# Minibinder edits against a Nonlabens lipocalin family protein

The target is a lipocalin family protein from Nonlabens sp., possibly a single domain of it. Its site spans strands and loops, with many acidic side chains and a hydrophobic patch. The binder is a helical, 92-residue minibinder.

Target sequence: MKKFIILFLAITATVFTTSCSDDDEVAPASIQGNWKLTAESEGGVALSLDDCELEQTVSFAAATGSLVILDDDTPPCTYEPLAFTYTLSGTNIEFNVTGIFSFTAQGVIEELTATSLRFRIISDSTDGPIEPGDIIVQTYARQ

Starting binder: SREFYARILRRLQRLLRFARSGGSALRILLLYRRIRRLLREDPGFRRFRRQLFRFFRALIAYNRSGSDDDYREMMDAIESLVDDFIAFIRAQ

The predicted pose of the binder on its target:
């Protein structure tokens, strides 16, 4: 009987310790919203982006989105929008692009926070894995 | 420099091969963006950037229509760009 009372108090102390350290129960950051390009690499080499490239955006809704592609050879900058659908499973993202182009691309989310999104494009459904020297990583800031 | 021109030419030839073979539109778009960036490094390449834009707009038109005329315009644009860039390199 007395050993059970001591064990119960020890369990209570464990519960208090657990409560003091549960600050990590923050909902995962959502990919949804509007994002502006801040950095890009090709084959692991950082690219020097011009002013028009730095205005490129991507937006995500629940299952759809829009990517803009720079579409000019002279100022002012113009962009061609690409509609897409996507699925997100853990860090794996798949884009199904429609409209003026049609393709399915596979990517990996490397970072997703309230303010930052970075993803790597690793393959497409037509031609398979992208060669290491051609792999694109894009980093975006939430708008 | 010779290395810089060779980098551009290799990517142009890859872009031509993807356009000809009906390869992934993703690969075409990635090559287009990279070639555009390389051609902007030299103001003297404005004519090549204009030809690249002609190819991109023709690619968009072909993707919408699927017509033989739009396919020919797309292919004429990229083939002409490759040939003109080779001629430029040879003149250096």
């Amino acid at each position: 009987m007395k050993k059970f009372i001591i064990l119960f108090l020890a369990i209570t102390a464990t519960v208090f310790t657990t409560s003091c350290s549960d600050d990590d129960e923050v909902a995962p950051a959502s990919i949804q919203g509007n994002w502006k390009l801040t950095a890009e690499s090709e084959g692991g080499v950082a690219l020097s982006l011009d002013d028009c490239e730095l205005e490129q955006t991507v937006s995500f809704a629940a299952a759809t989105g829009s990517l803009v592609i720079l579409d000019d050879d002279t100022p002012p900058c113009t962009y061609e929008p690409l509609a897409f659908t996507y699925t997100l499973s853990g860090t794996n993202i798949e884009f199904n692009v429609t409209g003026i182009f049609s393709f399915t691309a596979q990517g990996v989310i490397e970072e997703l926070t309230a303010t930052s999104l970075r993803f790597r494009i690793i393959s497409d459904s037509t031609d398979g894995p992208i060669e290491p020297g051609d792999i694109i990583v894009q980093t975006y800031a939430r708008q | 420099s010779r290395e810089f021109y060779a980098r551009i030419l290799r990517r142009l030839q890859r872009l031509l091969r993807f356009a000809r073979s009906g390869g992934s539109a993703l690969r075409i778009l990635l090559l287009y963006r990279r070639i555009r960036r390389l051609l902007r490094e030299d103001p003297g390449f404005r004519r090549f950037r204009r030809q690249l834009f002609r190819f991109f707009r023709a690619l968009i038109a072909y993707n919408r229509s699927g017509s033989d005329d739009d396919y020919r315009e797309m292919m004429d644009a990229i083939e002409s760009l490759v040939d003109d860039f080779i001629a430029f390199i040879r003149a250096q």

All structures and binding outcomes here are computed, and none is measured. Each candidate is made from, and compared with, the best design so far, called the baseline.

## R37E + R40K

In the binder's second helix, Arg37 packs against target Leu47, and Arg40 forms a salt bridge with target Asp50. With R37E + R40K, the candidate is a looser predicted binder than the baseline. Lys40 bonds to the target's Glu53 and Ser48 backbone. Glu37 still meets Leu47 but lies near Glu53, so repulsion may contribute, although this candidate cannot separate the edits.

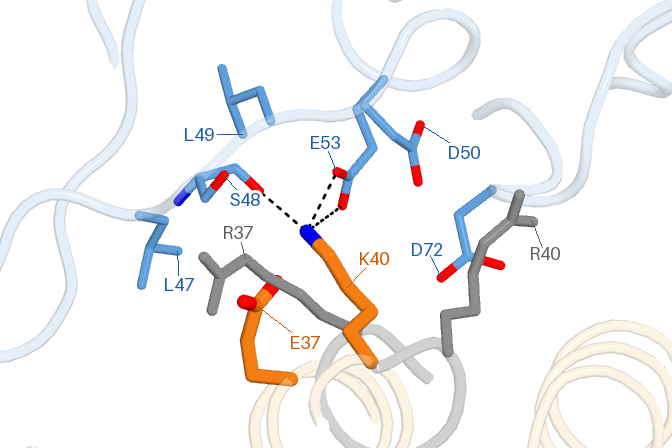
R37E + R40K near target Leu47, Ser48, Asp50 and Glu53, with old side chains gray, new ones orange and target residues blue. Throughout, dashed lines are the polar contacts of just the one model drawn; the text follows the consensus of the predictions, so the two can differ.

## R36M

Binder Arg36, in the same helix, pairs with target Asp50, packs against Leu70 and hydrogen-bonds to the Asp72 backbone. The predicted effect of R36M on binding is strongly unfavorable. Met36 holds no steady contact, probably because methionine can replace neither the charge nor the hydrogen-bond donors.

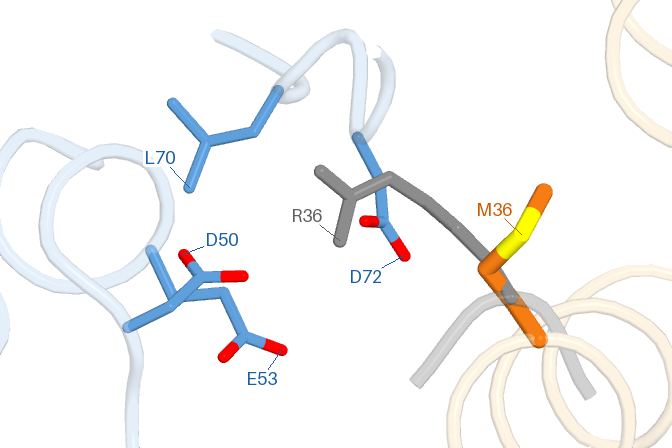
R36M beside target Asp50, Leu70 and Asp72.

## F56T

Binder Phe56, in the third helix, lies against target Ile69, Asp71 and Phe101. Against the baseline, the F56T variant roughly ties on predicted affinity. Thr56 only grazes Ile69, but binder Ile60 now packs there and binder Tyr32 bonds to the target's Leu70 backbone, which may compensate.

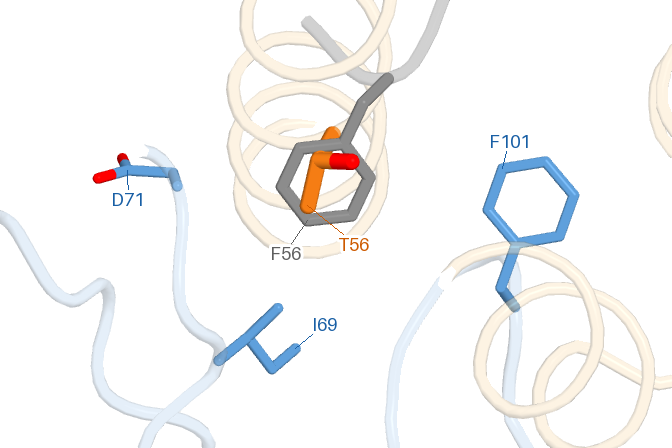
F56T beside target Ile69, Asp71 and Phe101.

## R27N

Early in the second helix, binder Arg27 pairs with target Asp124 and Glu131, bonds to the Gly128 and Pro129 backbone, and rests on Ile130. For R27N, the modelled change in complex formation is negligible. Asn27 packs against target Ala105 and Asp124, bonding to the latter through its own backbone. Binder Arg14 gains target Asp127 and binder Phe18 reaches target Phe101 and Phe103, possibly offsetting the lost contacts.

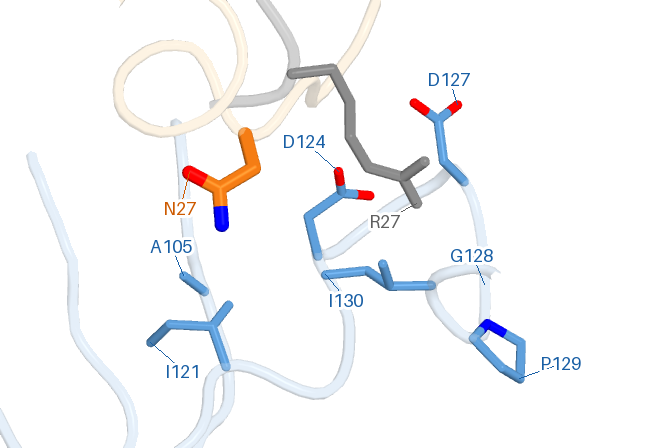
R27N among target Ala105, Asp124, Gly128, Pro129 and Ile130.

## R37E

This edit alone replaces binder Arg37, which rests on target Leu47. If R37E were made, binding would be expected to suffer severely. No reliable bound arrangement emerges, so contacts cannot explain the result. Repulsion from this acidic surface is a plausible cause, though it is unclear why the loss is smaller alongside R40K.

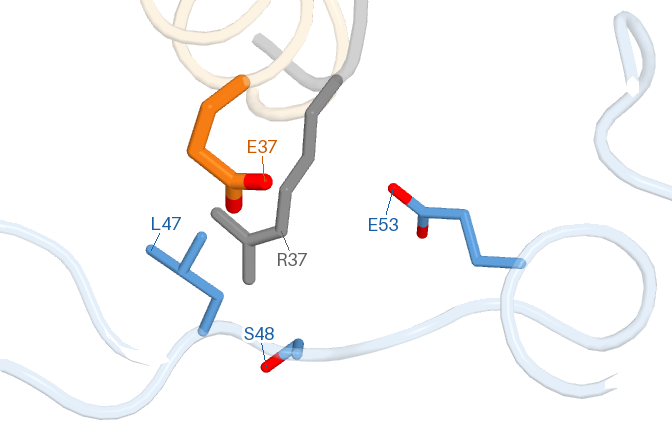
R37E near target Leu47, Ser48 and Glu53.

## F53N

Binder Phe53, in the third helix, packs against target Asp71. With F53N, the candidate is a tighter predicted binder and becomes the baseline. Asn53 hydrogen-bonds to target Asp72, and binder Arg57 trades target Glu80 for Asp72. Binder Leu30 also gains target Ile136, and binder Tyr32 the Asp71 backbone. A compact amide probably fits this acidic stretch better than an aromatic ring.

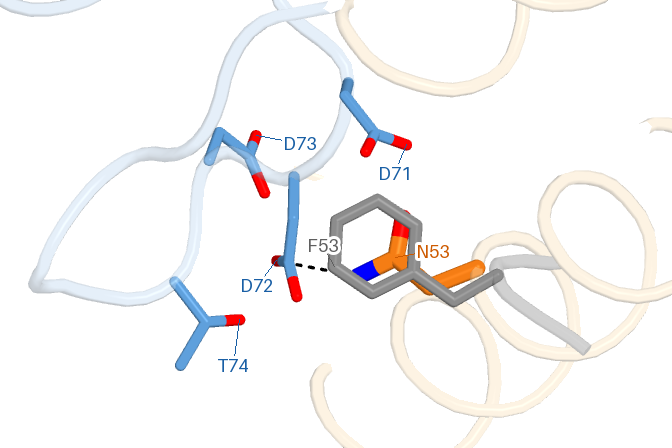
F53N beside target Asp71, Asp72, Asp73 and Thr74.

## R27L

Binder Arg27 still ties together target Asp124, Glu131 and the loop between them. The computed call on binding for R27L is strongly unfavorable. Leu27 merely brushes target Asp124, Asp127 and Ile130. It seems to supply neither arginine's polar network nor the alternative contacts seen with asparagine.

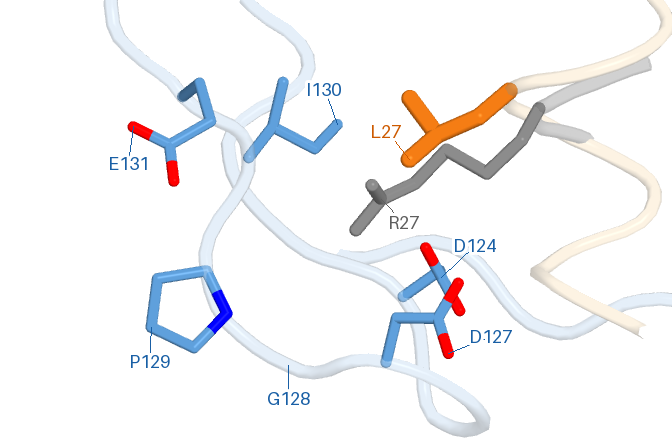
R27L near target Asp124, Asp127, Ile130 and Glu131.

## N63K

In the third helix, binder Asn63 packs against target Ile100 and bonds to its backbone. The N63K variant is about level with the baseline on predicted affinity. Lys63 keeps the packing without the hydrogen bond, suggesting that this bond contributes little.

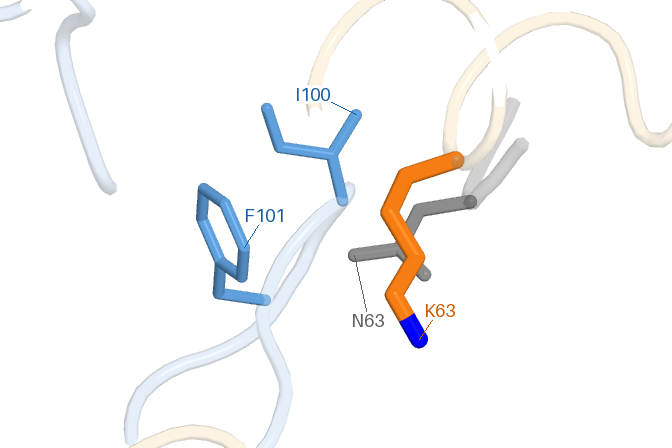
N63K beside target Ile100 and Phe101.

## S24N

Binder Ser24, in the loop before the second helix, hydrogen-bonds to target Asp124 and Asp127 and touches Thr126. The predicted consequence of S24N for complex formation is a loss. Asn24 keeps all these partners, but binder Arg27 releases the target's Pro129 backbone, and binder Leu29 and Phe56 leave target Phe101. Despite new contacts elsewhere, the larger side chain may unsettle the fit.

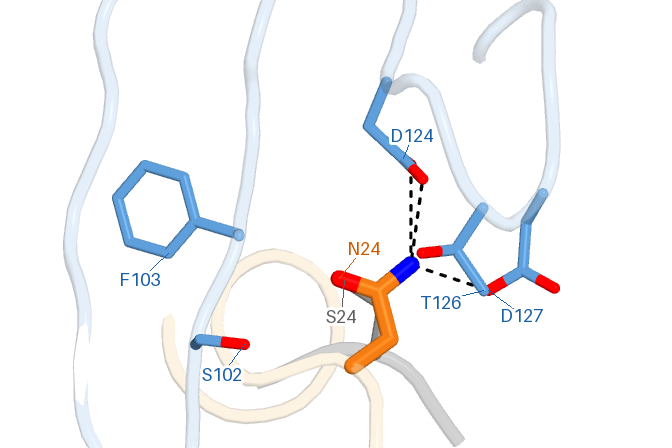
S24N near target Asp124, Thr126 and Asp127.

## L30R

Binder Leu30, in the second helix, packs against target Ile136. Making L30R would, by prediction, badly compromise binding. Arg30 hardly reaches target Ile130 and Asp134, and the binder shifts, breaking the salt bridges from its Arg14 to Asp134 and its Arg27 to Asp124. This spot appears to need hydrophobic packing despite the surrounding acids.

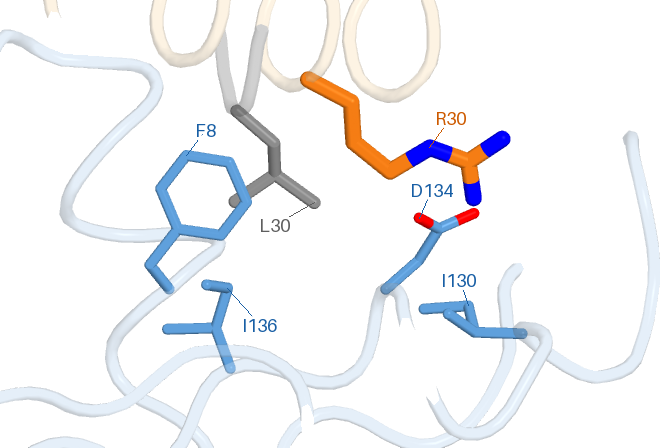
L30R near target Ile130, Asp134 and Ile136.

## R37Y

In the current baseline, binder Arg37 pairs with target Glu40 and Glu53 while resting on Leu47. With R37Y, the candidate is predicted to bind about as tightly. Tyr37 packs against target Leu47 and Ser48 and bonds to the Ser48 backbone. Together with the glutamate results, this suggests that positive charge is optional here and negative charge is costly.

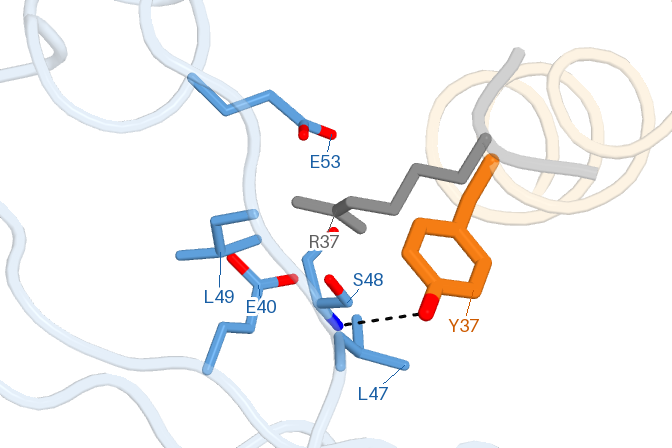
R37Y near target Glu40, Leu47, Ser48 and Glu53.

## R27Y

This edit replaces binder Arg27 and its links to target Asp124, Gly128, Pro129, Ile130 and Glu131. The predicted effect of R27Y on binding is strongly unfavorable. Tyr27 packs only against target Asp127. The rigid ring probably can neither reproduce arginine's bonds nor settle where the smaller asparagine does.

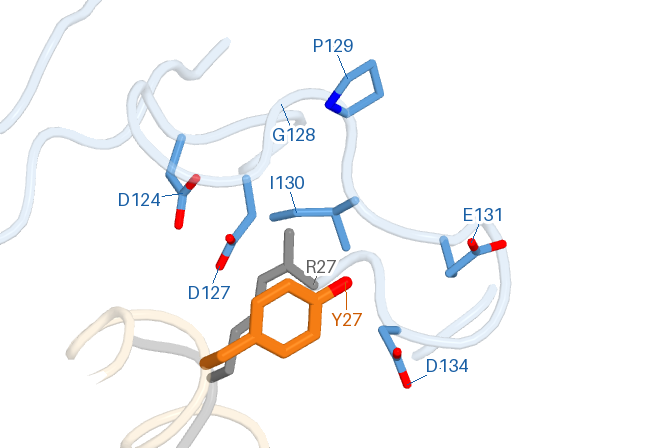
R27Y beside target Asp124, Asp127, Ile130 and Glu131.

## N53L

Binder Asn53 hydrogen-bonds to target Asp72. Against the baseline, the N53L variant approximately ties on predicted affinity. Leu53 packs against Asp72 instead, so the earlier gain at this position may owe more to removing the ring than to forming a hydrogen bond.

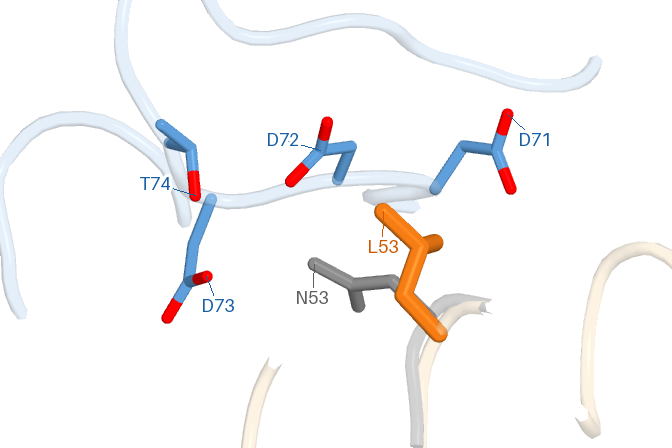
N53L beside target Asp71, Asp72 and Asp73.

## Y32R

Binder Tyr32, in the second helix, bonds to the backbone of target Asp71. For Y32R, the modelled consequence for complex formation is a gain, and the edit enters the baseline. Arg32 bonds to the backbone of both target Leu70 and Asp71. Its flexible, donor-rich side chain and positive charge probably suit this acidic strand.

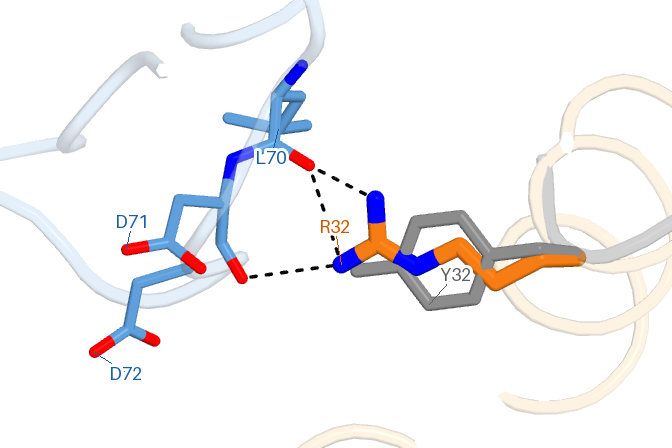
Y32R beside target Leu70, Asp71 and Asp72.

## R27M

Binder Arg27 now engages target Asp124, Ile130 and the Gly128 and Pro129 backbone. If R27M were made, binding would be expected to weaken greatly. The prediction finds no dependable placement, leaving no contacts to interpret. Methionine offers length without polar donors, so length alone seems insufficient.

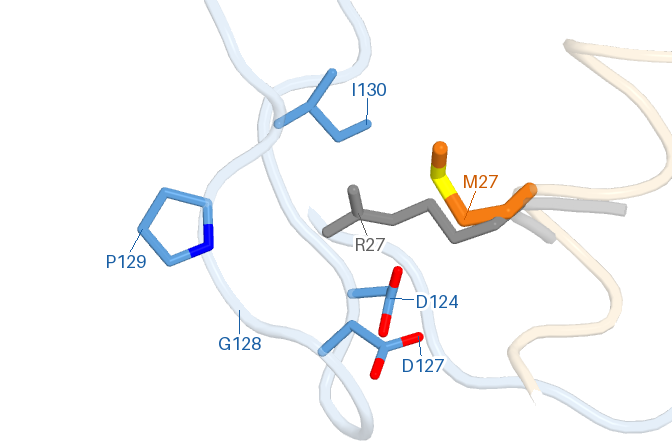
R27M laid onto the earlier design's pose, near target Asp124, Gly128, Pro129 and Ile130.

## R36S

Binder Arg36 now pairs with target Asp50 and Glu53 and packs against Leu70 and Asp73. With R36S, the candidate is a looser predicted binder than the baseline. Ser36 scarcely reaches Asp73, although binder Arg40 picks up that aspartate. As with methionine, losing a long cation among these acids is the likely cost.

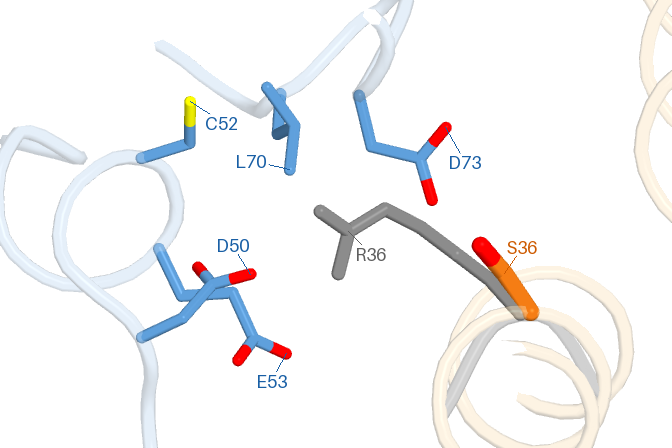
R36S near target Asp50, Glu53, Leu70 and Asp73.

## G23F + I60A

Binder Gly23, in a loop, lightly touches target Asp127, while binder Ile60, in the third helix, packs against target Glu80, Ile100 and Phe101. The computed call on binding for G23F + I60A is strongly unfavorable. Phe23 rests on Asp127, and Ala60 only skims Ile100 and Phe101. Lost hydrophobic cover or strain from replacing a loop glycine could be responsible, and neither edit is isolated.

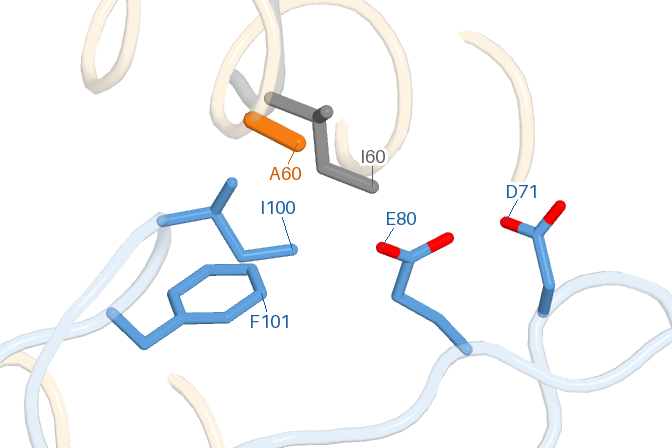
I60A near target Glu80, Ile100 and Phe101.

## R34S + I60K

Binder Arg34, in the second helix, pairs with target Glu42 and Asp134, and binder Ile60 covers target Glu80, Ile100 and Phe101. The R34S + I60K variant wins on predicted affinity, and both edits enter the baseline. Ser34 hydrogen-bonds to Glu42. Lys60 keeps the packing on Ile100 and Phe101 while forming salt bridges with target Asp71 and Glu80, and binder Arg32 also pairs with Asp71. Lysine's hydrocarbon stem and charged tip plausibly suit this boundary, but the gain belongs to the pair.

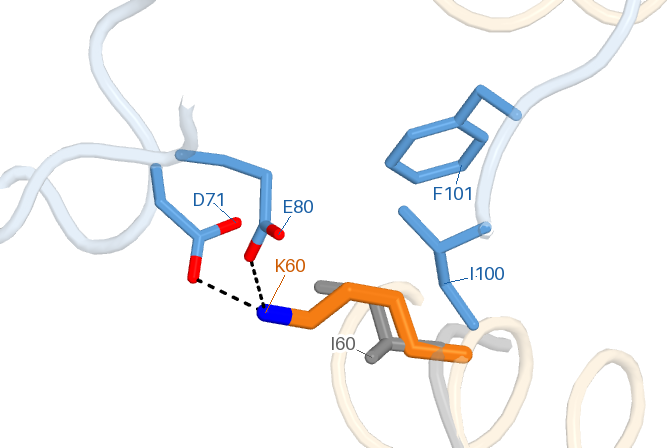
I60K among target Asp71, Glu80, Ile100 and Phe101.

## N53Y

Binder Asn53 now hydrogen-bonds to target Asp72 and Asp73. The predicted consequence of N53Y for complex formation is a large loss. Tyr53 makes only glancing contact with Asp72, and binder Leu29 leaves target Ile69. Since asparagine outperforms both aromatics and leucine is tolerated, a bulky ring probably fits poorly here.

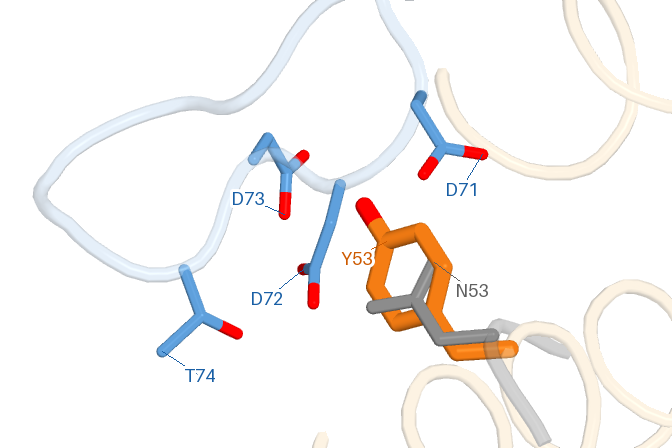
N53Y beside target Asp71, Asp72 and Asp73.

## The final design

The best design carries Y32R + R34S + F53N + I60K. It is predicted to bind far better than the starting binder, with a confidently modelled interface.

Final binder: SREFYARILRRLQRLLRFARSGGSALRILLLRRSIRRLLREDPGFRRFRRQLNRFFRALKAYNRSGSDDDYREMMDAIESLVDDFIAFIRAQ

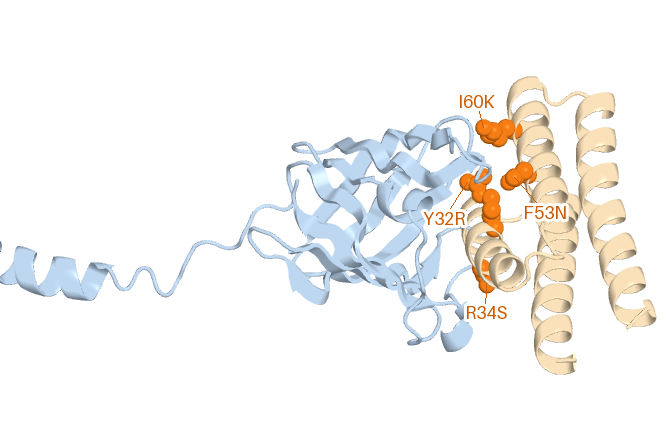
The whole final complex, with the target pale blue, the binder pale orange and side chains that differ from the start as orange spheres.

## What the target wants from a binder

The predictions favor long, positive side chains facing the target's acids. Binder Arg27 holds the target loop following Asp124, and only asparagine matches it among the replacements tried. Binder Arg32 and Arg36 engage the target's Leu70 to Asp73 stretch, where compact Asn53 also fits and leucine serves about as well. Binder Lys60, favored together with Ser34, reaches target Asp71 and Glu80 while covering Ile100 and Phe101.

Nonpolar contacts complete the modelled interface, with binder Leu30 on target Ile136 and binder Ala25, Leu26, Leu29 and Leu59 around target Phe101 and Phe103. Binder positions 37, 56 and 63 tolerate tyrosine, threonine and lysine, respectively.

In the binder, the predictions argue against leucine, methionine or tyrosine at 27, methionine or serine at 36, glutamate at 37, aromatic rings at 53, asparagine at 24, and G23F + I60A together. They also disfavor arginine at 30, so even on this acidic target, positive charge appears useful only where it preserves the hydrophobic fit.